The binder covered a mostly helical patch on a metazoan cullin neddylation domain-containing protein. Charged and nonpolar side chains lay side by side on this surface, which ran on into neighbouring loops and a strand.

The target sequence: GVKIQTVAAKGESEPERKETRNKVDEDRRHEIEAALVRIMKARKRMPHNLLVSDVTLQLKSRFLPSPVFIKKRIEGLIEREYLARTPEDRKIYIYLA

The starting binder, an antibody Fv: VH: QVQLVESGGGLVKPGGSLRLSCAASGFTFSSYIMTWIRQAPGQGLEWVSYINKSGSTIYYADSVKGRFTISRDNAKNSLFLQMNSLRVEDTAVYYCARNGRSDAMAVWGQGTTVTVSS VL: DIQMTQSPSSLSASVGDRVTITCRASQSLVIGINWYQQKPGKAPKLLIYATSKLQSGVPSRFSGSGSGTDFTLTISSLQPEDFATYYCQQTEFVDNLTFGQGTRLEIK

Predicted starting complex, target first:
Amino acid sequence: GVKIQTVAAKGESEPERKETRNKVDEDRRHEIEAALVRIMKARKRMPHNLLVSDVTLQLKSRFLPSPVFIKKRIEGLIEREYLARTPEDRKIYIYLA
Amino acid sequence: QVQLVESGGGLVKPGGSLRLSCAASGFTFSSYIMTWIRQAPGQGLEWVSYINKSGSTIYYADSVKGRFTISRDNAKNSLFLQMNSLRVEDTAVYYCARNGRSDAMAVWGQGTTVTVSS
Amino acid sequence: DIQMTQSPSSLSASVGDRVTITCRASQSLVIGINWYQQKPGKAPKLLIYATSKLQSGVPSRFSGSGSGTDFTLTISSLQPEDFATYYCQQTEFVDNLTFGQGTRLEIK
């Protein structure tokens, strides 16, 4: 599982550029998840790197998502059984209808 | 057979505490995300809290955040909801439910009634 | 937060009628929604998941459809045992698994 910080916990953080980026990515968590599901519903099966690239391309006009944060969203979707890793290659995901 | 059974409900005064339990049987408890849902008398369903398989990821509804604590004991096939600082508006039947694909809840307990009243 | 608004709040219909209940999300959904039936004094029962997929053991007269913000549950030929309250649920925002307010269906 992936731990998700609450907004209240991040509210006391110092004003760093890195912290501002992380808060933006967390505020956009639902957009990253929606993009992942949209792409995977259409494609059914994708390697990790291509999925990350497609999510980034889809969202680029709004913000640039962190690849680490995208991976955390993928792991959450796998745990919730929206996605699965293939048995033959753990870097390949399938969409669970 | 797959079953969830809630317990621990009762009558409590405002500001009091109760601990709800949900006993699971007939399935591998540690393989499932679990959810608490409540329903006030004559009202609709309200999601309360969510806990992932390991217990490492937890979410709460804003209405209970800071007062309720969800936990699980996978060795004992049990889900818990510690309810502190109870309010009259927490009066409801509390259900535990097992999340499946699409977070669909096909398995529910029978519910346990919590009444918060002076 | 996503609000799920059901229409109508209540309705009466006769056995054999085609009944449609709608659920509107305050934001567009990609994942879809789930539908539940609840009879008085009972826990809710899952009918439809992932917008249109029928749960095992649910009669085929129940169907779901929709996308984006607008979703429907249809009962093609109403039966007496379908007297119940129906709830939709969004699961796209996992920190807010919002239900609709419910639609009460009464059988004449």

All structures and binding effects here were computed rather than measured, so they may be mistaken. Numbering runs sequentially along each chain. Binder residues are marked heavy or light, and unmarked ones belong to the target.

At the start, heavy CDR2 met the target's Glu79, while heavy CDR3 and light CDR3 converged on Arg80 and Tyr82. Light CDR1 lay against the helix around Val37, and light CDR3 also reached Arg29 and His30. Each mutant was compared with the parent sequence, meaning the best design up to that point.

With heavy Ser102Lys, in CDR3, the binder was predicted to outbind the parent sequence. Serine had only grazed Arg80 and Tyr82. Lysine made backbone hydrogen bonds with both, rested against Tyr82, and hydrogen bonded to Tyr95 and the Leu96 backbone. Heavy Arg101 also gained a salt bridge with Glu81. A long side chain with a polar tip apparently reached partners that serine could not, and this mutant became the parent sequence.

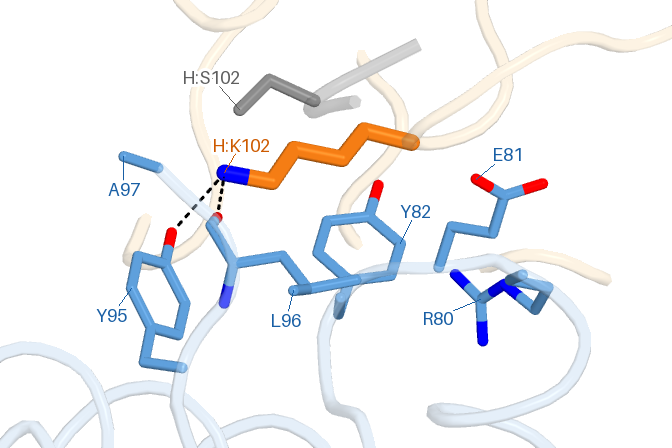
Heavy Ser102Lys near Arg80, Tyr82, Tyr95 and Leu96, with the old side chain gray, the new one orange and target residues blue. The close-ups each come from a single predicted structure, whose polar contacts are dashed; the discussion ignores those that don't recur across predictions.

The complex bearing heavy Lys53His and Asp103Tyr was likely far looser than the parent's. In CDR2, heavy Lys53 had touched Glu79 and bonded to it through the backbone. In CDR3, heavy Asp103 had formed a salt bridge with Arg80 and a hydrogen bond with Tyr82. The mutant could not be placed reliably on the target, so losing that charge pair was only a plausible cause.

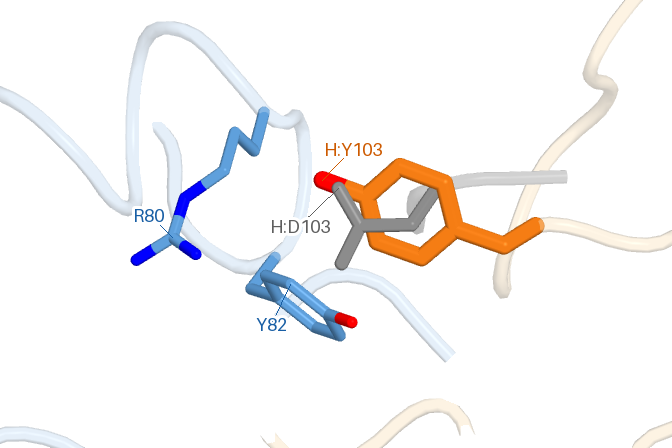
Heavy Asp103Tyr beside Arg80 and Tyr82.

There was reason to expect that heavy Asp103Gly, on its own, weakened binding. Glycine lost the salt bridge and hydrogen bond and merely brushed Tyr82. Next door, heavy Lys102 lost its backbone bonds to Arg80 and Tyr82. The aspartate seemed both to answer the arginine's charge and to hold its own loop in place.

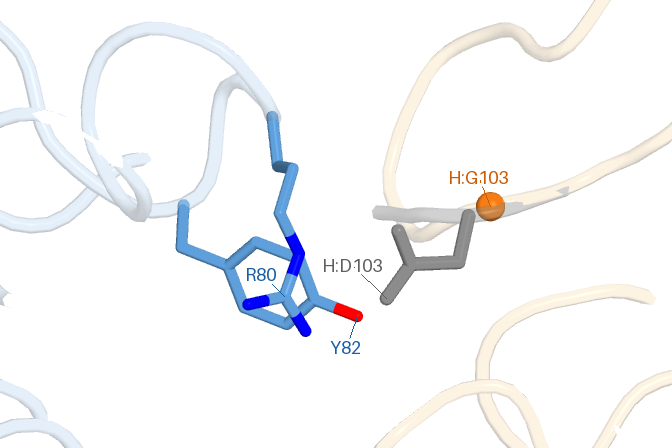
Heavy Asp103Gly with Arg80 and Tyr82.

Carrying heavy Ile33Tyr and light Asp95Ser, the binder was expected to fall far short of the parent sequence. The tyrosine, in CDR1, kept isoleucine's contacts with Glu79 and Arg80 and added a hydrogen bond to Glu79, but heavy Asn52 and Lys53 each lost a contact there. The serine, in CDR3, gave up a salt bridge with Arg29 and a hydrogen bond with His30, though it removed a negative charge near Glu26. Crowding, the lost charge pair or both could have been responsible.

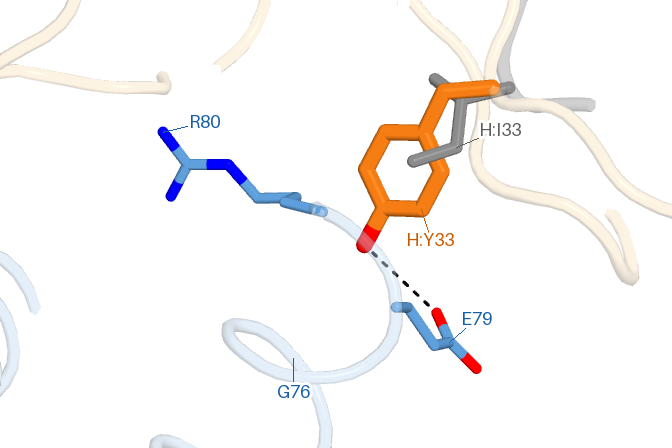
Heavy Ile33Tyr near Gly76, Glu79 and Arg80.

Light Val94Trp, in CDR3, likely loosened the complex. Valine had rested on Arg80, and tryptophan touched Glu33 and Gly76 as well. The added contacts did not explain the loss, although a bulky ring may have been awkward among these charged side chains.

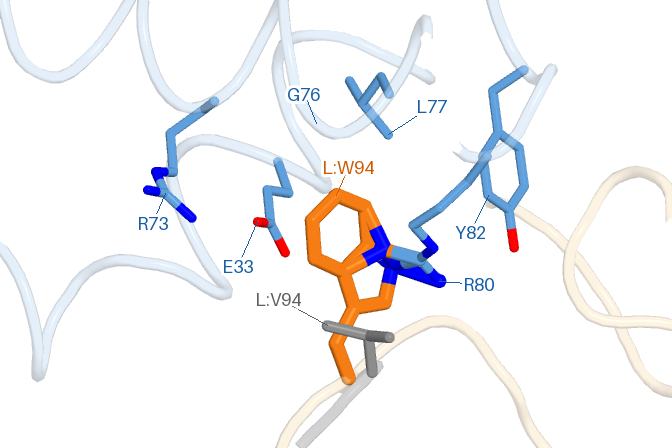
Light Val94Trp among Glu33, Gly76 and Arg80.

Weaker binding was expected from heavy Asn52Tyr with light Phe93Ser. The tyrosine, in CDR2, lay against Glu79 and Arg80 but lacked asparagine's hydrogen bond to Glu79. The serine, in CDR3, replaced ring contact with a hydrogen bond to His30. Elsewhere, heavy Lys53 took over the Glu81 salt bridge from heavy Arg101, and light Asp95 lost its bond to His30. Neither mutation could be blamed alone.

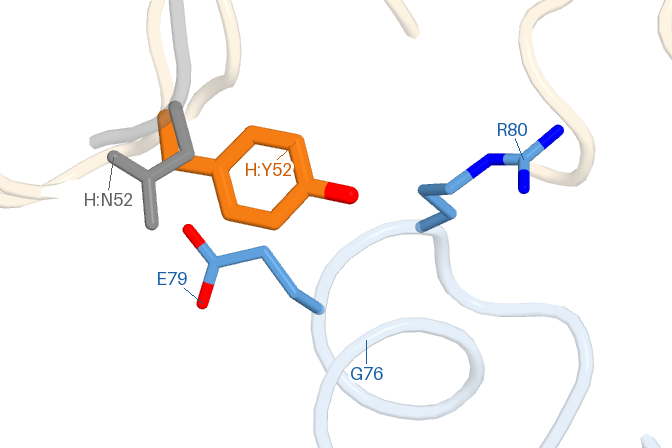
Heavy Asn52Tyr by Gly76, Glu79 and Arg80.

With heavy Lys102Pro and light Ile31Met, the binder was predicted to track the parent sequence closely. Proline lost all of lysine's hydrogen bonds and sat against Tyr82 and Ala97. Methionine, in CDR1, kept isoleucine's contacts with Val37 and Tyr82 and reached Glu33 too. Either the extra packing offset the lost bonds, or those bonds mattered less than they appeared to. The parent sequence was kept.

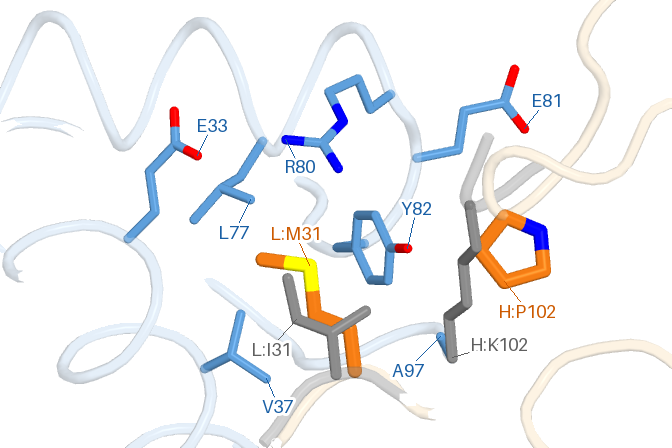
Heavy Lys102Pro and light Ile31Met around Glu33, Val37, Tyr82 and Ala97.

Pairing heavy Asn52Tyr with heavy Arg101Leu likely gave a much looser complex. In the parent, the asparagine had hydrogen bonded to Glu79, and the CDR3 arginine had bound Glu81 and the Ala97 backbone. No dependable binding arrangement emerged for the mutant, perhaps because two neighbouring acids lost polar partners at once.

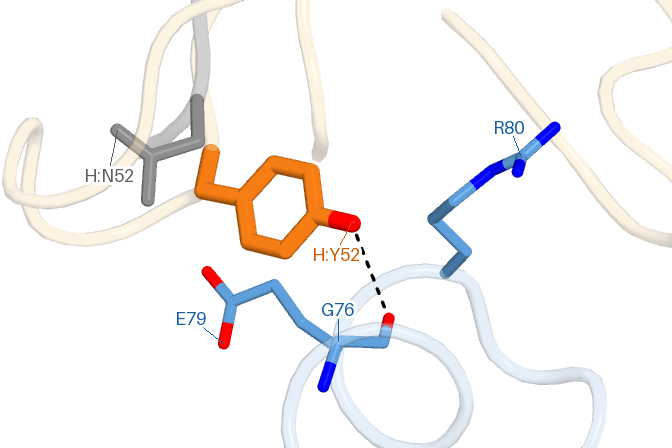
Heavy Asn52Tyr alongside Gly76, Glu79 and Arg80.

Light Val94Ser was expected to make binding neither stronger nor weaker. Serine rested on Arg80 just as valine had. Together with the tryptophan result, this suggested that modest size mattered more here than hydrophobicity. Valine stayed.

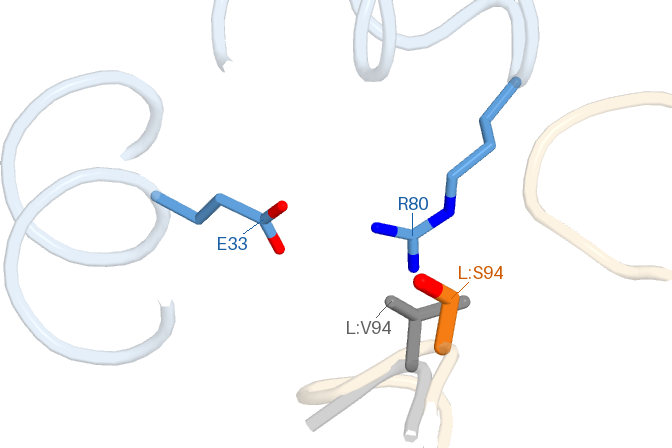
Light Val94Ser next to Glu33 and Arg80.

A binder with heavy Ile33Leu and light Val30Ile was predicted to underperform the parent sequence. Leucine still touched Glu79 and Arg80. The new isoleucine, in CDR1, kept valine's contacts with Val37, Arg38 and Lys41 and added Ala34. However, light Thr91 lost its hydrogen bond to Tyr82, hinting that small changes in shape had disturbed the fit nearby.

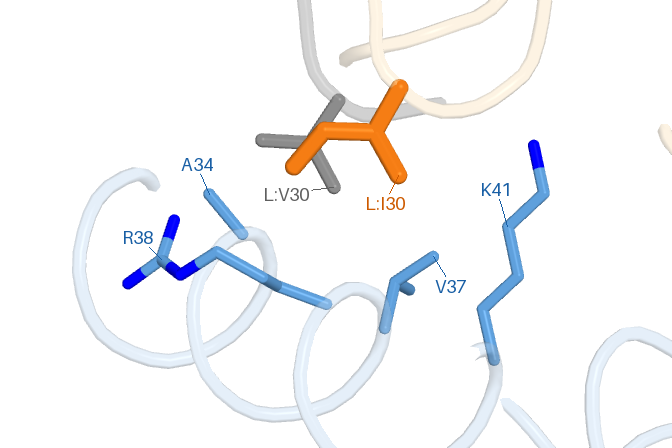
Light Val30Ile against Ala34, Val37, Arg38 and Lys41.

The complex with heavy Tyr50Gln and Arg101Val was likely much looser. In CDR2, tyrosine had only skimmed Arg80, and glutamine made no lasting contact. Valine still touched Glu81 but could supply neither the salt bridge nor the bond to Ala97. The hydrogen bonds from heavy Asn52 to Glu79 and light Thr91 to Tyr82 also disappeared, so the damage seemed to spread beyond the mutated sites.

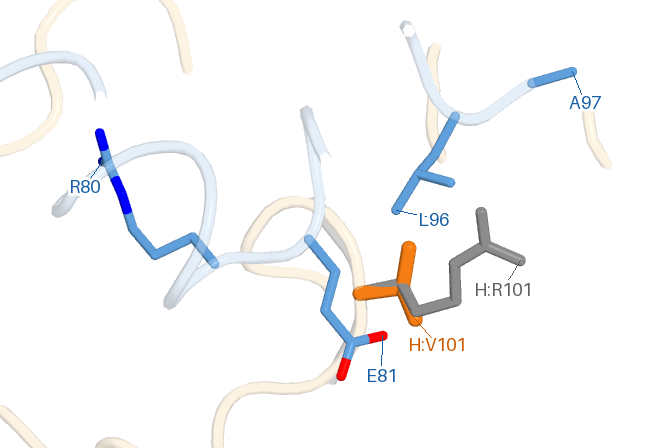
Heavy Arg101Val near Glu81 and Ala97.

There was reason to expect far weaker binding from heavy Asn52Arg with light Val30Ile. Arginine replaced the hydrogen bond to Glu79 with a salt bridge, but brought its positive charge close to Arg80. Isoleucine made the same contacts as valine. Repulsion or bulk may have outweighed the new charge pair, though the isoleucine could also have contributed.

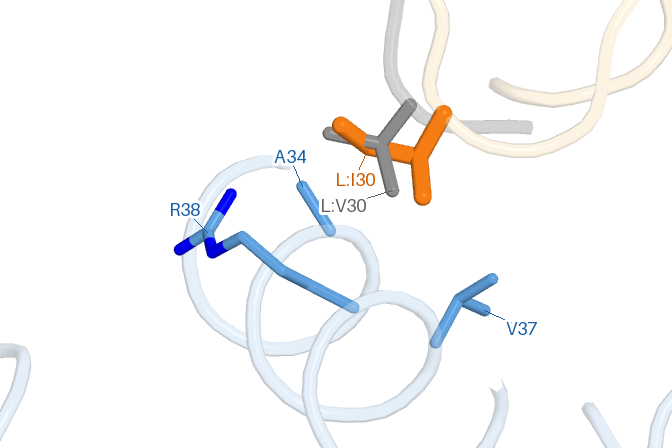
Light Val30Ile beside Ala34, Val37 and Arg38.

With heavy Asn52Tyr and light Phe93Trp included, the binder was predicted to trail the parent sequence by a wide margin. Tyrosine again touched Glu79 and Arg80 without the hydrogen bond, while tryptophan lay on His30 as phenylalanine had. Every replacement of heavy Asn52 had now fared poorly, suggesting a need for a compact, neutral hydrogen bond donor, although none was tested alone.

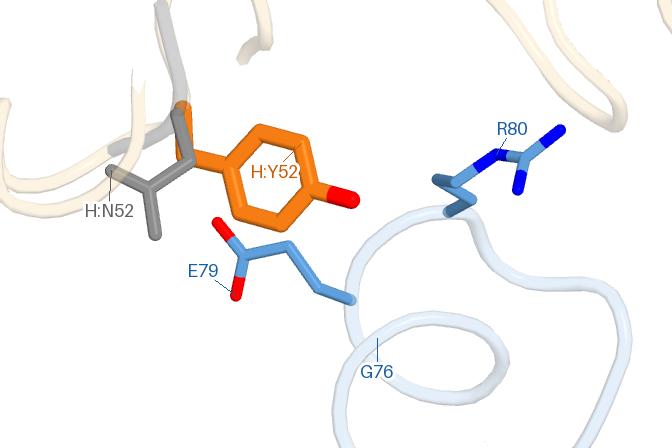
Heavy Asn52Tyr facing Gly76, Glu79 and Arg80.

The complex bearing heavy Ile33Asn and light Ile31Phe was likely tighter than the parent's. Asparagine drew back to faint contact with Glu79 and Arg80, and heavy Lys53 lost its backbone bond to Glu79. Phenylalanine retained Val37 and Tyr82 while reaching Glu33 and Leu77. A ring filling this largely hydrophobic spot was an appealing explanation, but the two effects were not separated. Both mutations entered the parent sequence.

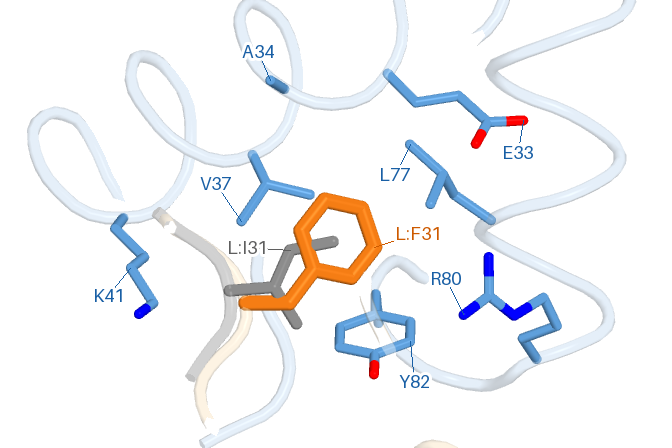
Light Ile31Phe among Glu33, Val37, Leu77 and Tyr82.

Light Glu92Gln with Phe93His, both in CDR3, was expected to strengthen binding. Glutamine, like glutamate, only brushed Glu33, Ala34 and Arg80, and histidine took over the contact with His30. These unchanged contacts left the gain unexplained, though removing a negative charge near Glu33 may have helped. Both mutations were carried forward.

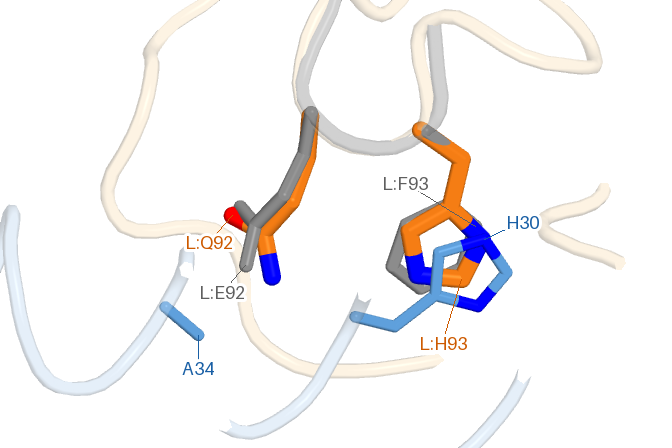
Light Glu92Gln and Phe93His near His30 and Ala34.

Given heavy Tyr50Arg and light Phe31Tyr, the binder was predicted to bind less well than the parent sequence. Arginine put a positive charge near Arg80. Tyrosine preserved phenylalanine's packing and added a hydrogen bond to the Glu33 backbone, while heavy Lys102 lost its bond to Tyr95. Charge repulsion or the cost of burying a hydroxyl could each have played a part.

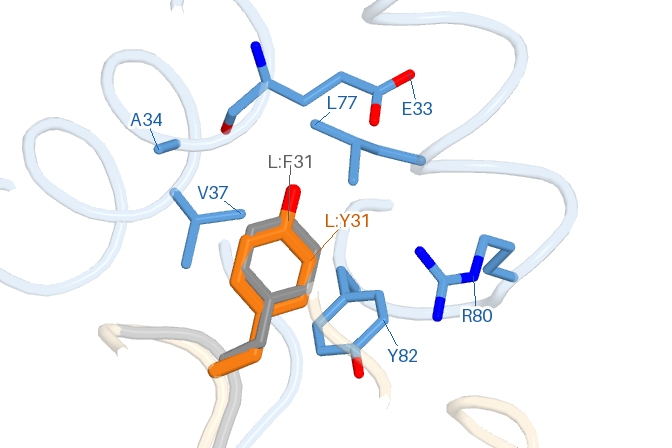
Light Phe31Tyr with Glu33, Val37, Leu77 and Tyr82.

The complex with heavy Tyr50Phe and Arg101Lys was likely no different in strength from the parent's. Phenylalanine lost tyrosine's slight touch on Arg80. Lysine stayed against Glu81, trading the salt bridge for a hydrogen bond to the Ala97 backbone, and heavy Lys65 gained a salt bridge with Glu26. The exchanges may have balanced out, and neither mutation was kept.

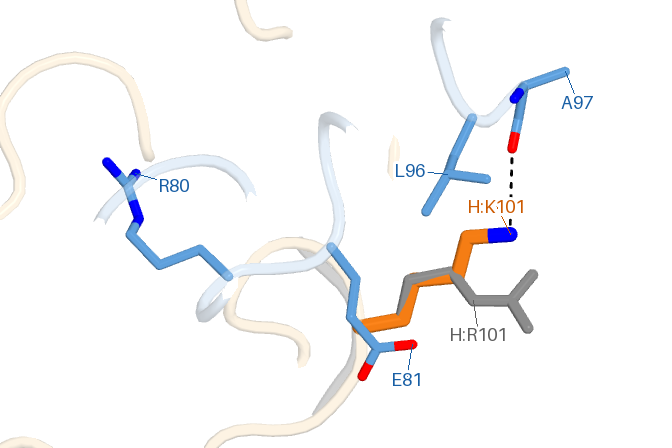
Heavy Arg101Lys by Glu81 and Ala97.

The best design overall carried heavy Ile33Asn and Ser102Lys with light Ile31Phe, Glu92Gln and Phe93His. Its interface was modelled with confidence, and its predicted binding was far better than that of the starting antibody.

The final sequence: VH: QVQLVESGGGLVKPGGSLRLSCAASGFTFSSYNMTWIRQAPGQGLEWVSYINKSGSTIYYADSVKGRFTISRDNAKNSLFLQMNSLRVEDTAVYYCARNGRKDAMAVWGQGTTVTVSS VL: DIQMTQSPSSLSASVGDRVTITCRASQSLVFGINWYQQKPGKAPKLLIYATSKLQSGVPSRFSGSGSGTDFTLTISSLQPEDFATYYCQQTQHVDNLTFGQGTRLEIK

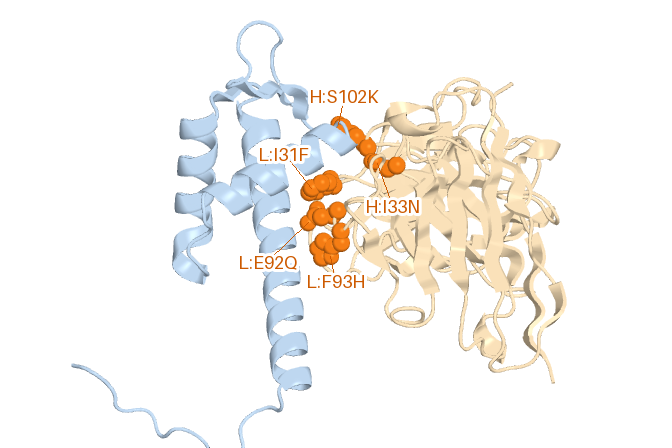
The whole final complex, with the target pale blue, the binder pale orange and side chains that differ from the start as orange spheres.

The predictions favored a binder anchored on the target's Glu79 to Tyr82 stretch. Single mutations most clearly supported aspartate at heavy 103 opposite Arg80, lysine over serine at heavy 102, and a small side chain at light 94. Paired mutations pointed more tentatively to asparagine at heavy 52 for Glu79, a positive side chain at heavy 101 beside Glu81, and aspartate at light 95 for Arg29. They also favored phenylalanine at light 31 against Val37, Leu77 and Tyr82, asparagine at heavy 33, valine at light 30, and glutamine and histidine at light 92 and 93. The things to avoid appeared to be new positive charge near Arg80, bulky rings at heavy 33, heavy 52 or light 94, and stripping polar partners from the target's charged residues.